Researcher: An aspartate sits in a short loop between helices on the immunity repressor protein from Anaeromyxobacter. How does this antibody Fv meet it?

Target: MATKTKTQRDPRREELRRLGERVREHRRGRGMTQEALAEALDLSVAYVSLIERGGRNPPYTTVVAIARALGIPATRIVAED

Starting design: VH: EVQLQESGTELVKPGASVKISCKASGYTFTDYGMHWVKQRPEQGLEWIGYIFTYDGEIKYNEKFKVKATLTADQSSSTAYMQLNSLTSEDSAVYFCKRGSHSGTGLEYWGQGTTLTVSS VL: DIELTQSPSSLSASLGGKVTITCKASQDILNFVGWYQHKPGKGPRLLIHYANNLAPGIPSRFRGSGSGRDYSFSISNLEGGDIATYYCLQKLKKKTFGGGTKLEIK

The predicted pose of the binder on its target:
């Protein structure tokens, strides 16, 4: 008989979720689709979606490129408020 | 150190196919896409297409959509371009280039593959 | 597809002089443009990225400017080593090279 277990909190996973949320917020604030952002960055739509959901830890150079494409400093994506 | 090593010079007959490789090292292959560029002296540089190596998503220049097939093998960190139905117009130098989305302005190009399609 | 019209197709200039090359896009490319130097027997070399940022190791006599659809690239204090073909590349969507500008130095 299978039992339901609580998902343990993972601080690294939480940081990635917050980073992804900030990317999504700023992208939407620019009126950009995930596809438009992906194409400008030499990524895929699925990869941008994965980053925004916190499912991938992008390299710092990708974070800087995202910020540049959105017209904001990288600190708006990486820093906690 | 990031390196892109292409397959060597190819001499092929009209009508054949060729598969050019680009082996990547010094970085996480699935974090970056791969572009292919054709260079001819009189026609300059032409972008052929792009593959994102994480999931295999491809974008082609419409001019090359039938001519070229892009693939990537994550296990060997190698991108491939197959060129079909070769003609003299396909004689060129072909470069692979890692996606240049980084904020550093650094770019990484293969050494180029010279393809000669003999008449 | 986004078209780039690069002008002029060729230039001739003197050592120590200055040249300017332009690149016009068929639509706004949001500064997603690079400028490349290409010499025979070598791969293309990135000089300018994001319209006006020098790539690492590139001297400041190379300069990019512009916005929207209209971009410019200049080389000041021309040297013999600047003999090459120069290209703009739009990087916003499906990448497009300009037609190139061959630079000769007298």

Modeller: That is target Asp42, held by heavy His35, Tyr50 and Ser100 and light Lys95, numbering sequentially along each chain. Nearby, heavy Phe52 and Tyr54 rest against target Tyr47, while light Phe32 covers target Ala40 and Ala69. Every structure and outcome here is computed, and none is measured.

Researcher: What does heavy D31F, in CDR-H1, do?

Modeller: It is a large predicted loss, with no reliable placement on the target. Heavy Asp31 forms a salt bridge with target Arg56 and leans on target Pro59. Phenylalanine cannot pair with that charge, which probably matters.

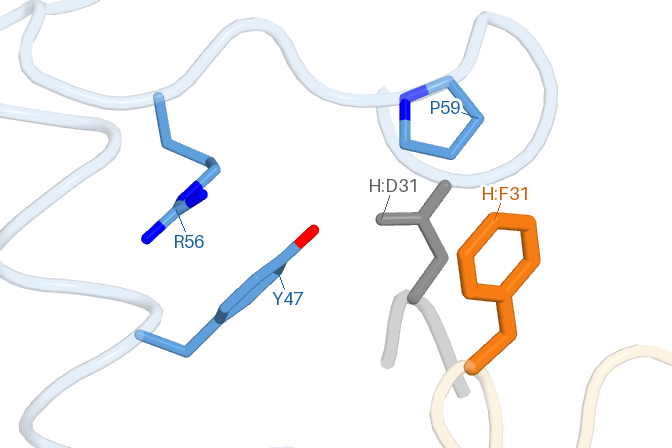
Heavy D31F near target Tyr47, Arg56 and Pro59, with the old side chain gray, the new one orange and the target blue. Dashes in these pictures mark polar contacts in a single prediction; only those that persist from model to model count as bonds in the text.

Researcher: And heavy G99S and T104I in CDR-H3, with light F32Y in CDR-L1?

Modeller: This variant is a better predicted binder and becomes the parent. Heavy Ser99 only grazes target Asp42, heavy Ile104 keeps the contact with target Thr61, and light Tyr32 sits more loosely against the alanines. Heavy Asp31 gains a hydrogen bond to target Tyr47, but others disappear, so the contacts leave the gain unexplained.

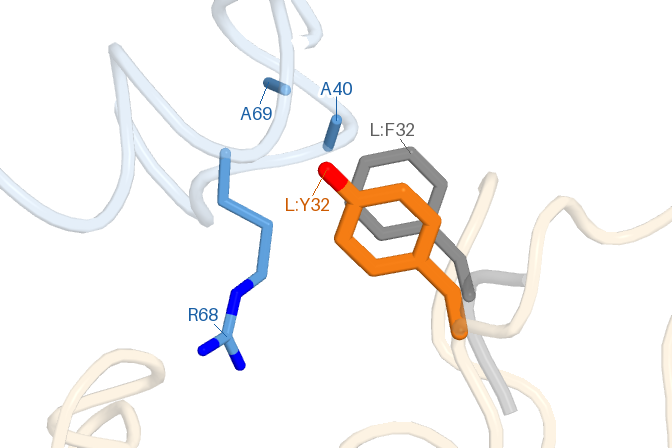
Light F32Y beside target Ala40, Arg68 and Ala69.

Researcher: What about light L30R, in CDR-L1?

Modeller: It scores level with the parent, which stays. Neither leucine nor arginine makes lasting contact with the target here.

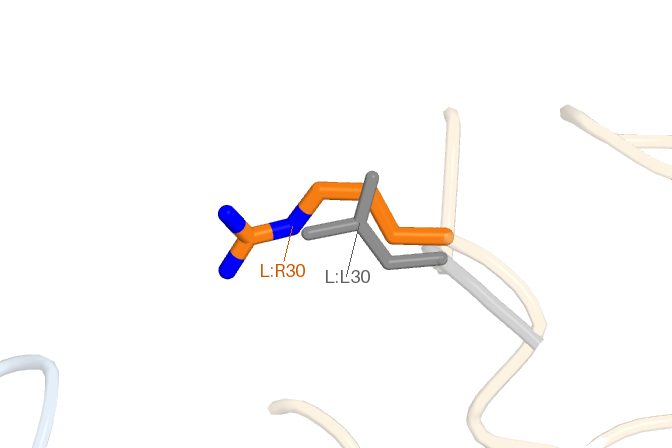
Light L30R, with no target residue close enough to draw.

Researcher: Heavy Y54L in CDR-H2 and S100T in CDR-H3, plus light K93L in CDR-L3?

Modeller: Predicted binding is essentially unchanged, so the parent stands. Heavy Leu54 keeps target Tyr47 but gives up the tyrosine's reach to target Leu50 and Arg56. Heavy position 100 stays clear of the target, and light Leu93 lies against target Glu39 as the lysine does.

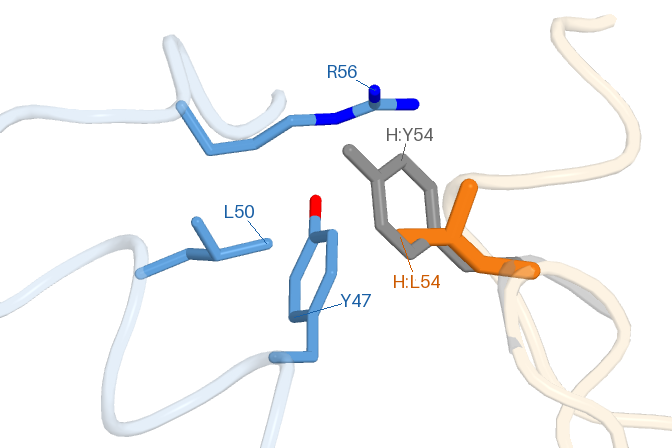
Heavy Y54L with target Tyr47, Leu50 and Arg56.

Researcher: How about heavy T28W in CDR-H1, with Y50I and F52Y in CDR-H2?

Modeller: The variant scores far below the parent and has no dependable pose. Heavy Thr28 is peripheral, but heavy Tyr50 lies against target Asp42 and bonds to the Leu43 backbone, while heavy Phe52 covers target Leu43, Ser44 and Tyr47. Disturbing these central rings may be the cost.

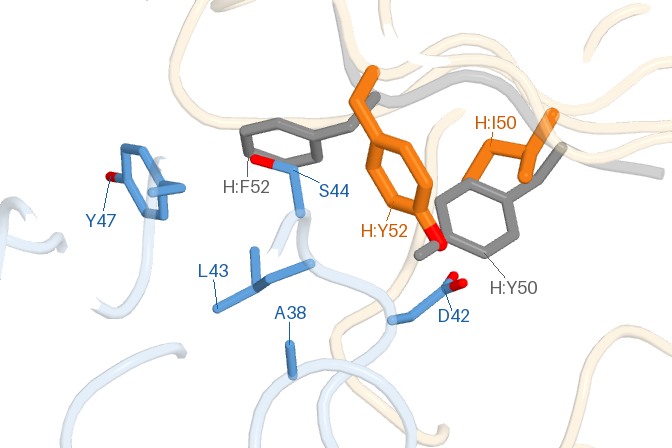
Heavy F52Y and Y50I near target Asp42, Leu43, Ser44 and Tyr47.

Researcher: What of heavy G103Y in CDR-H3, with light L30R and CDR-L3's K91R?

Modeller: Together they are expected to enhance affinity, and all carry forward. Where glycine offers no side chain, heavy Tyr103 covers target Leu41, Ala65, Arg68 and Ala69, and its backbone bonds to Arg68. Light Arg91, unlike the loosely placed lysine, pairs with target Asp42 and bonds to the Ala40 backbone. Light Arg30 still has no stable partner, so the other two are likelier contributors.

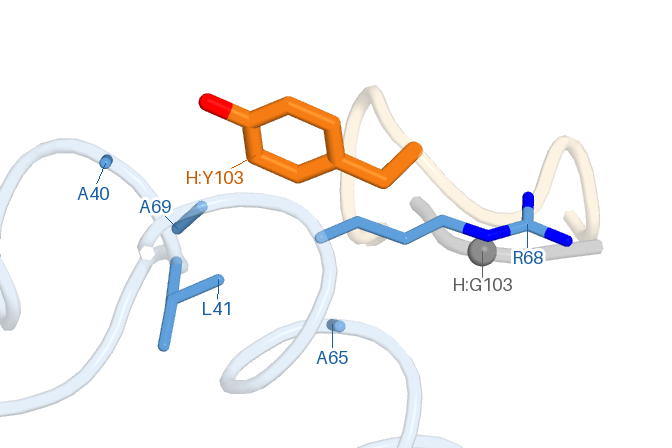
Heavy G103Y near target Leu41, Ala65, Arg68 and Ala69, with the old binder laid onto the new pose.

Researcher: Heavy Y50L and E57D in CDR-H2, together with S99G?

Modeller: The model finds this much less likely to bind and cannot settle its position. The parent's heavy Tyr50 and Ser99 both touch target Asp42, and heavy Glu57 reaches target Ser44 and the Val45 backbone. Smaller side chains may leave that loop unsupported.

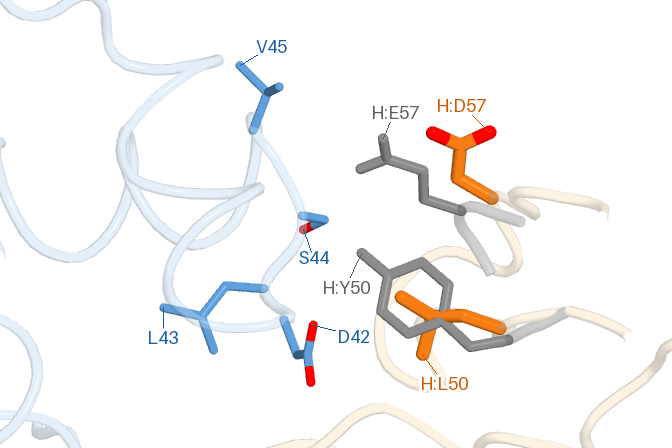
Heavy Y50L and E57D near target Asp42, Ser44 and Val45, with the variant laid onto the earlier design's pose.

Researcher: And heavy Y54W alone?

Modeller: It is a poorer predicted binder. Tryptophan meets the same target residues, Tyr47, Leu50 and Arg56, and hydrogen bonds even appear elsewhere. The contacts do not account for the drop.

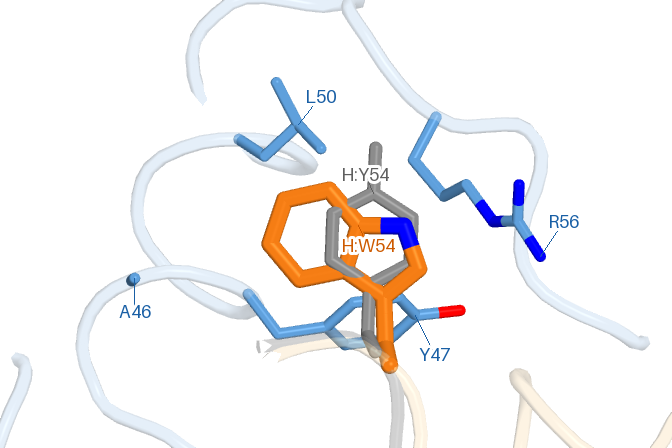
Heavy Y54W with target Tyr47, Leu50 and Arg56.

Researcher: What happens with heavy Y32N in CDR-H1, heavy H101T in CDR-H3 and light R91Y?

Modeller: They are expected to reduce affinity. Heavy Asn32 loses target Pro59, heavy Thr101 loses the histidine's hydrogen bonds to target Thr62 and the Leu41 backbone, and light Tyr91 drops the salt bridge with target Asp42. Any of these could be responsible.

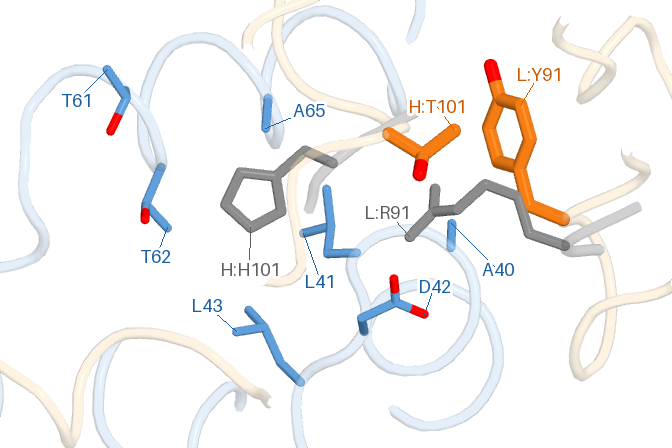
Heavy H101T and light R91Y near target Leu41, Asp42 and Thr62.

Researcher: Heavy D31H and Y103E, with light K93L?

Modeller: That brings a steep predicted loss. Heavy His31 keeps target Pro59 but loses the bonds to target Tyr47 and Arg56. Heavy Glu103 touches target Ala65 and Arg68 but leaves Leu41 and Ala69, a nonpolar surface that presumably suits a ring better. Light Leu93 rests on target Glu39.

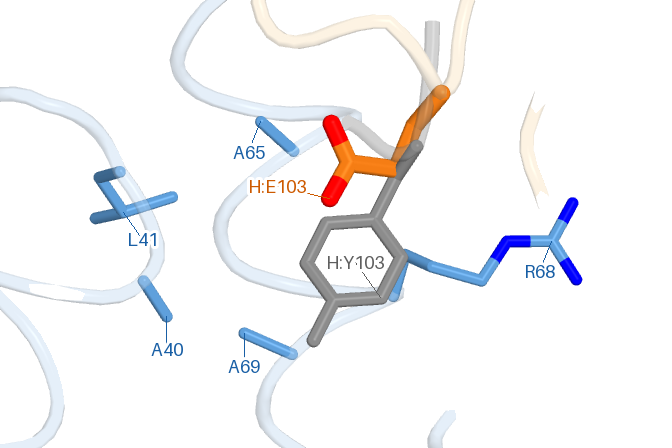
Heavy Y103E beside target Leu41, Ala65, Arg68 and Ala69.

Researcher: How do heavy Y32L, F52K and CDR-H3's S102Y fare?

Modeller: They score well below the parent, with no convincing bound arrangement. The rings against target Pro59 and Tyr47 both go, the latter replaced by a charge. Heavy Ser102 has no steady partner, and tyrosine there might crowd the interface, but the effects cannot be separated.

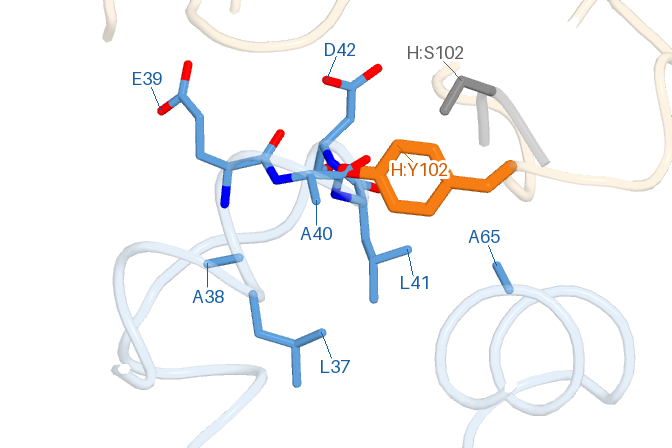
Heavy S102Y near target Ala40, Leu41 and Asp42, with the variant laid onto the earlier design's pose.

Researcher: What about light L92G, in CDR-L3?

Modeller: It is a predicted gain, giving a new parent. Both residues merely brush target Glu39. Elsewhere, heavy Ser99 and Ser100 gain hydrogen bonds with target Asp42, while heavy Tyr50 and Glu57 lose theirs to the target backbone and heavy Tyr54 leaves target Tyr47. Glycine may let the loops settle differently.

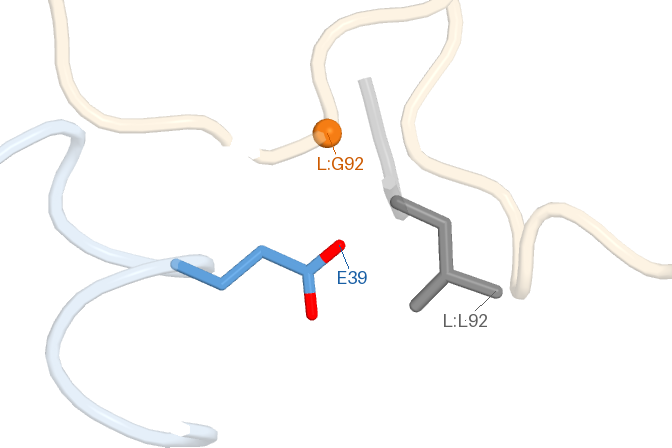
Light L92G beside target Glu39.

Researcher: Heavy Y54T, Y103F and I104V?

Modeller: This variant is less likely to bind, by the model. Heavy Phe103 preserves the tyrosine's contacts, but heavy Thr54 loses target Leu50 and Arg56, and heavy Val104 keeps target Ala65 while losing Val64 and Arg68. The shortened side chains are the likelier cause.

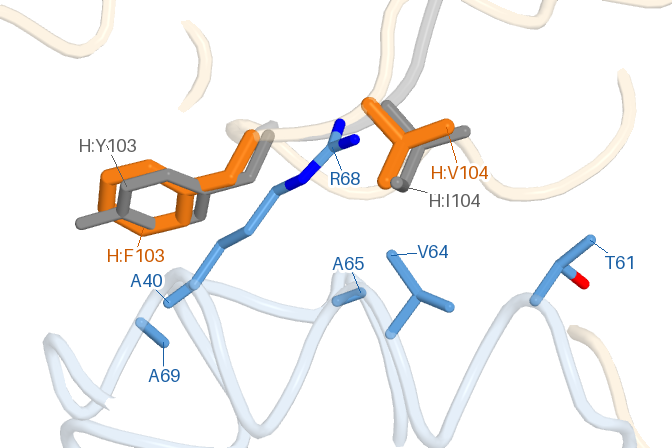
Heavy Y103F and I104V near target Val64, Ala65, Arg68 and Ala69.

Researcher: And heavy T30G in CDR-H1, with S99Q and Y103W?

Modeller: Predicted binding falls sharply, and no trustworthy pose emerges. Glycine removes heavy Thr30's hydroxyl, and with it probably a bond to target Arg56. Glutamine may be too long beside target Asp42, and tryptophan too broad against target Ala40, Arg68 and Ala69.

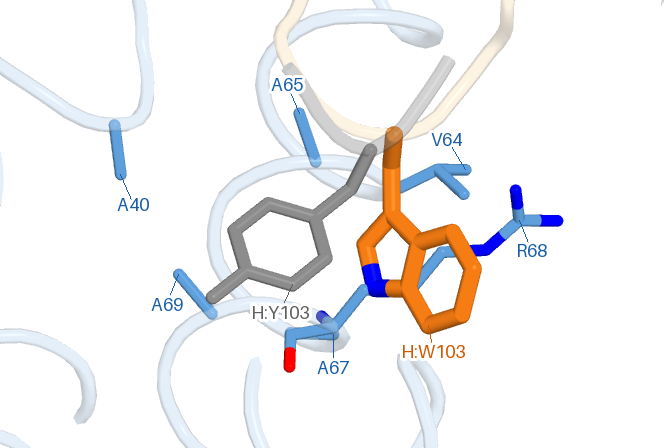
Heavy Y103W near target Ala40, Arg68 and Ala69, with the variant laid onto the earlier design's pose.

Researcher: What about heavy S99Y, S100R and Y103D, all in CDR-H3?

Modeller: The result is a much poorer predicted binder. Both serines' hydrogen bonds with target Asp42 vanish. Heavy Asp103 gains a salt bridge to target Arg68 but uncovers Ala40 and Ala69, and the new charge pair apparently cannot offset the losses.

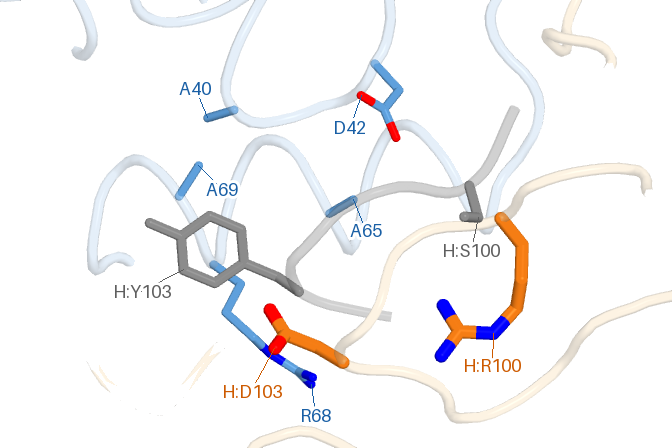
Heavy Y103D and S100R near target Ala40, Asp42, Arg68 and Ala69.

Researcher: Heavy Y54L and S102I, with light K95Y in CDR-L3?

Modeller: The variant scores above the parent and replaces it. Heavy Leu54 trades target Leu50 and Arg56 for Tyr47. Heavy Ile102 keeps the serine's backbone bond and contact with target Ala40, now with a nonpolar side chain. Light Tyr95 meets target Asp42 through a hydrogen bond instead of a salt bridge. No single change can be credited.

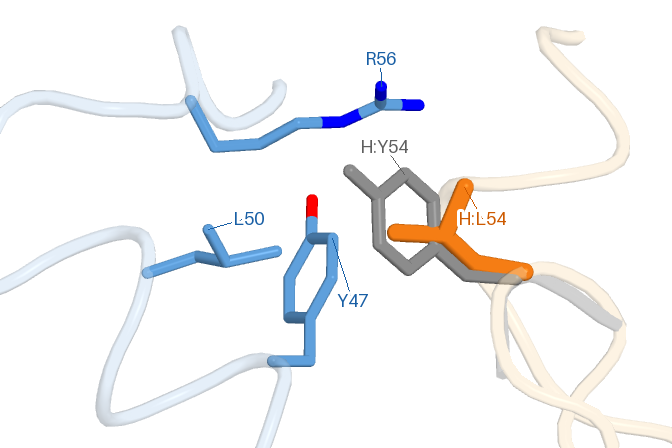
Heavy Y54L with target Tyr47, Leu50 and Arg56.

Researcher: And heavy L54Q, E57T and H101I?

Modeller: These are expected to reduce affinity greatly. Heavy Gln54 and Thr57 retain target Tyr47 and Ser44, respectively. Heavy Ile101 still touches target Leu41 and Ala65, but cannot make the histidine's hydrogen bonds to target Thr62 and the Leu41 backbone, which is plausibly the main cost.

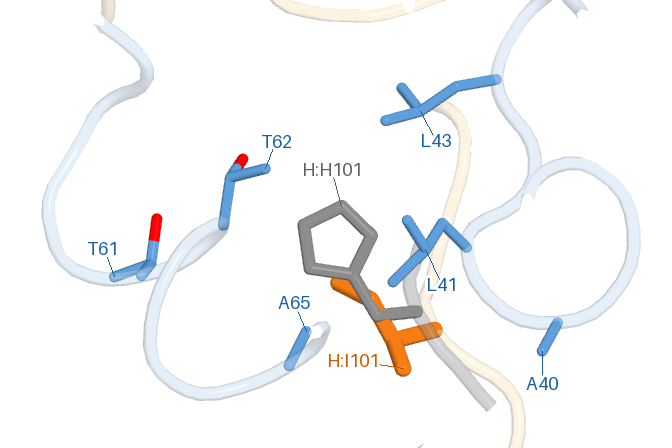
Heavy H101I near target Leu41, Leu43, Thr62 and Ala65.

Researcher: Which design comes out best?

Modeller: The one carrying heavy Y54L, G99S, S102I, G103Y and T104I with light L30R, F32Y, K91R, L92G and K95Y. It is a far better predicted binder than the start, with a confidently modelled interface.

Final design: VH: EVQLQESGTELVKPGASVKISCKASGYTFTDYGMHWVKQRPEQGLEWIGYIFTLDGEIKYNEKFKVKATLTADQSSSTAYMQLNSLTSEDSAVYFCKRSSHIYIGLEYWGQGTTLTVSS VL: DIELTQSPSSLSASLGGKVTITCKASQDIRNYVGWYQHKPGKGPRLLIHYANNLAPGIPSRFRGSGSGRDYSFSISNLEGGDIATYYCLQRGKKYTFGGGTKLEIK

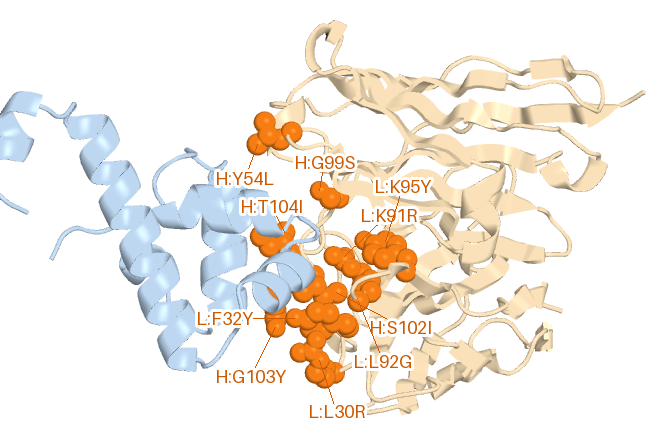
The whole final complex, with the target pale blue, the binder pale orange and side chains that differ from the start as orange spheres.

Researcher: So what does this target want?

Modeller: The predictions favor surrounding target Asp42 with hydrogen bonding partners: heavy His35, Tyr50, a small Ser99 and the Ser100 backbone, plus light Tyr95 and a positive Arg91. Heavy His101 supplies both packing and polar bonds at target Leu41 and Thr62, and heavy Asp31 supplies an acid for target Arg56.

The alanine-rich helical surface suits nonpolar bulk from heavy Ile102, Tyr103 and Ile104, while target Tyr47 takes heavy Phe52 and Leu54. Glycine is favored at light 92.

Avoid phenylalanine at heavy 31 and tryptophan at heavy 54, each a predicted loss alone. With less certainty, since they appear only in combinations, avoid acids at heavy 103, large residues at heavy 99, and replacing heavy Tyr50, Phe52 or His101.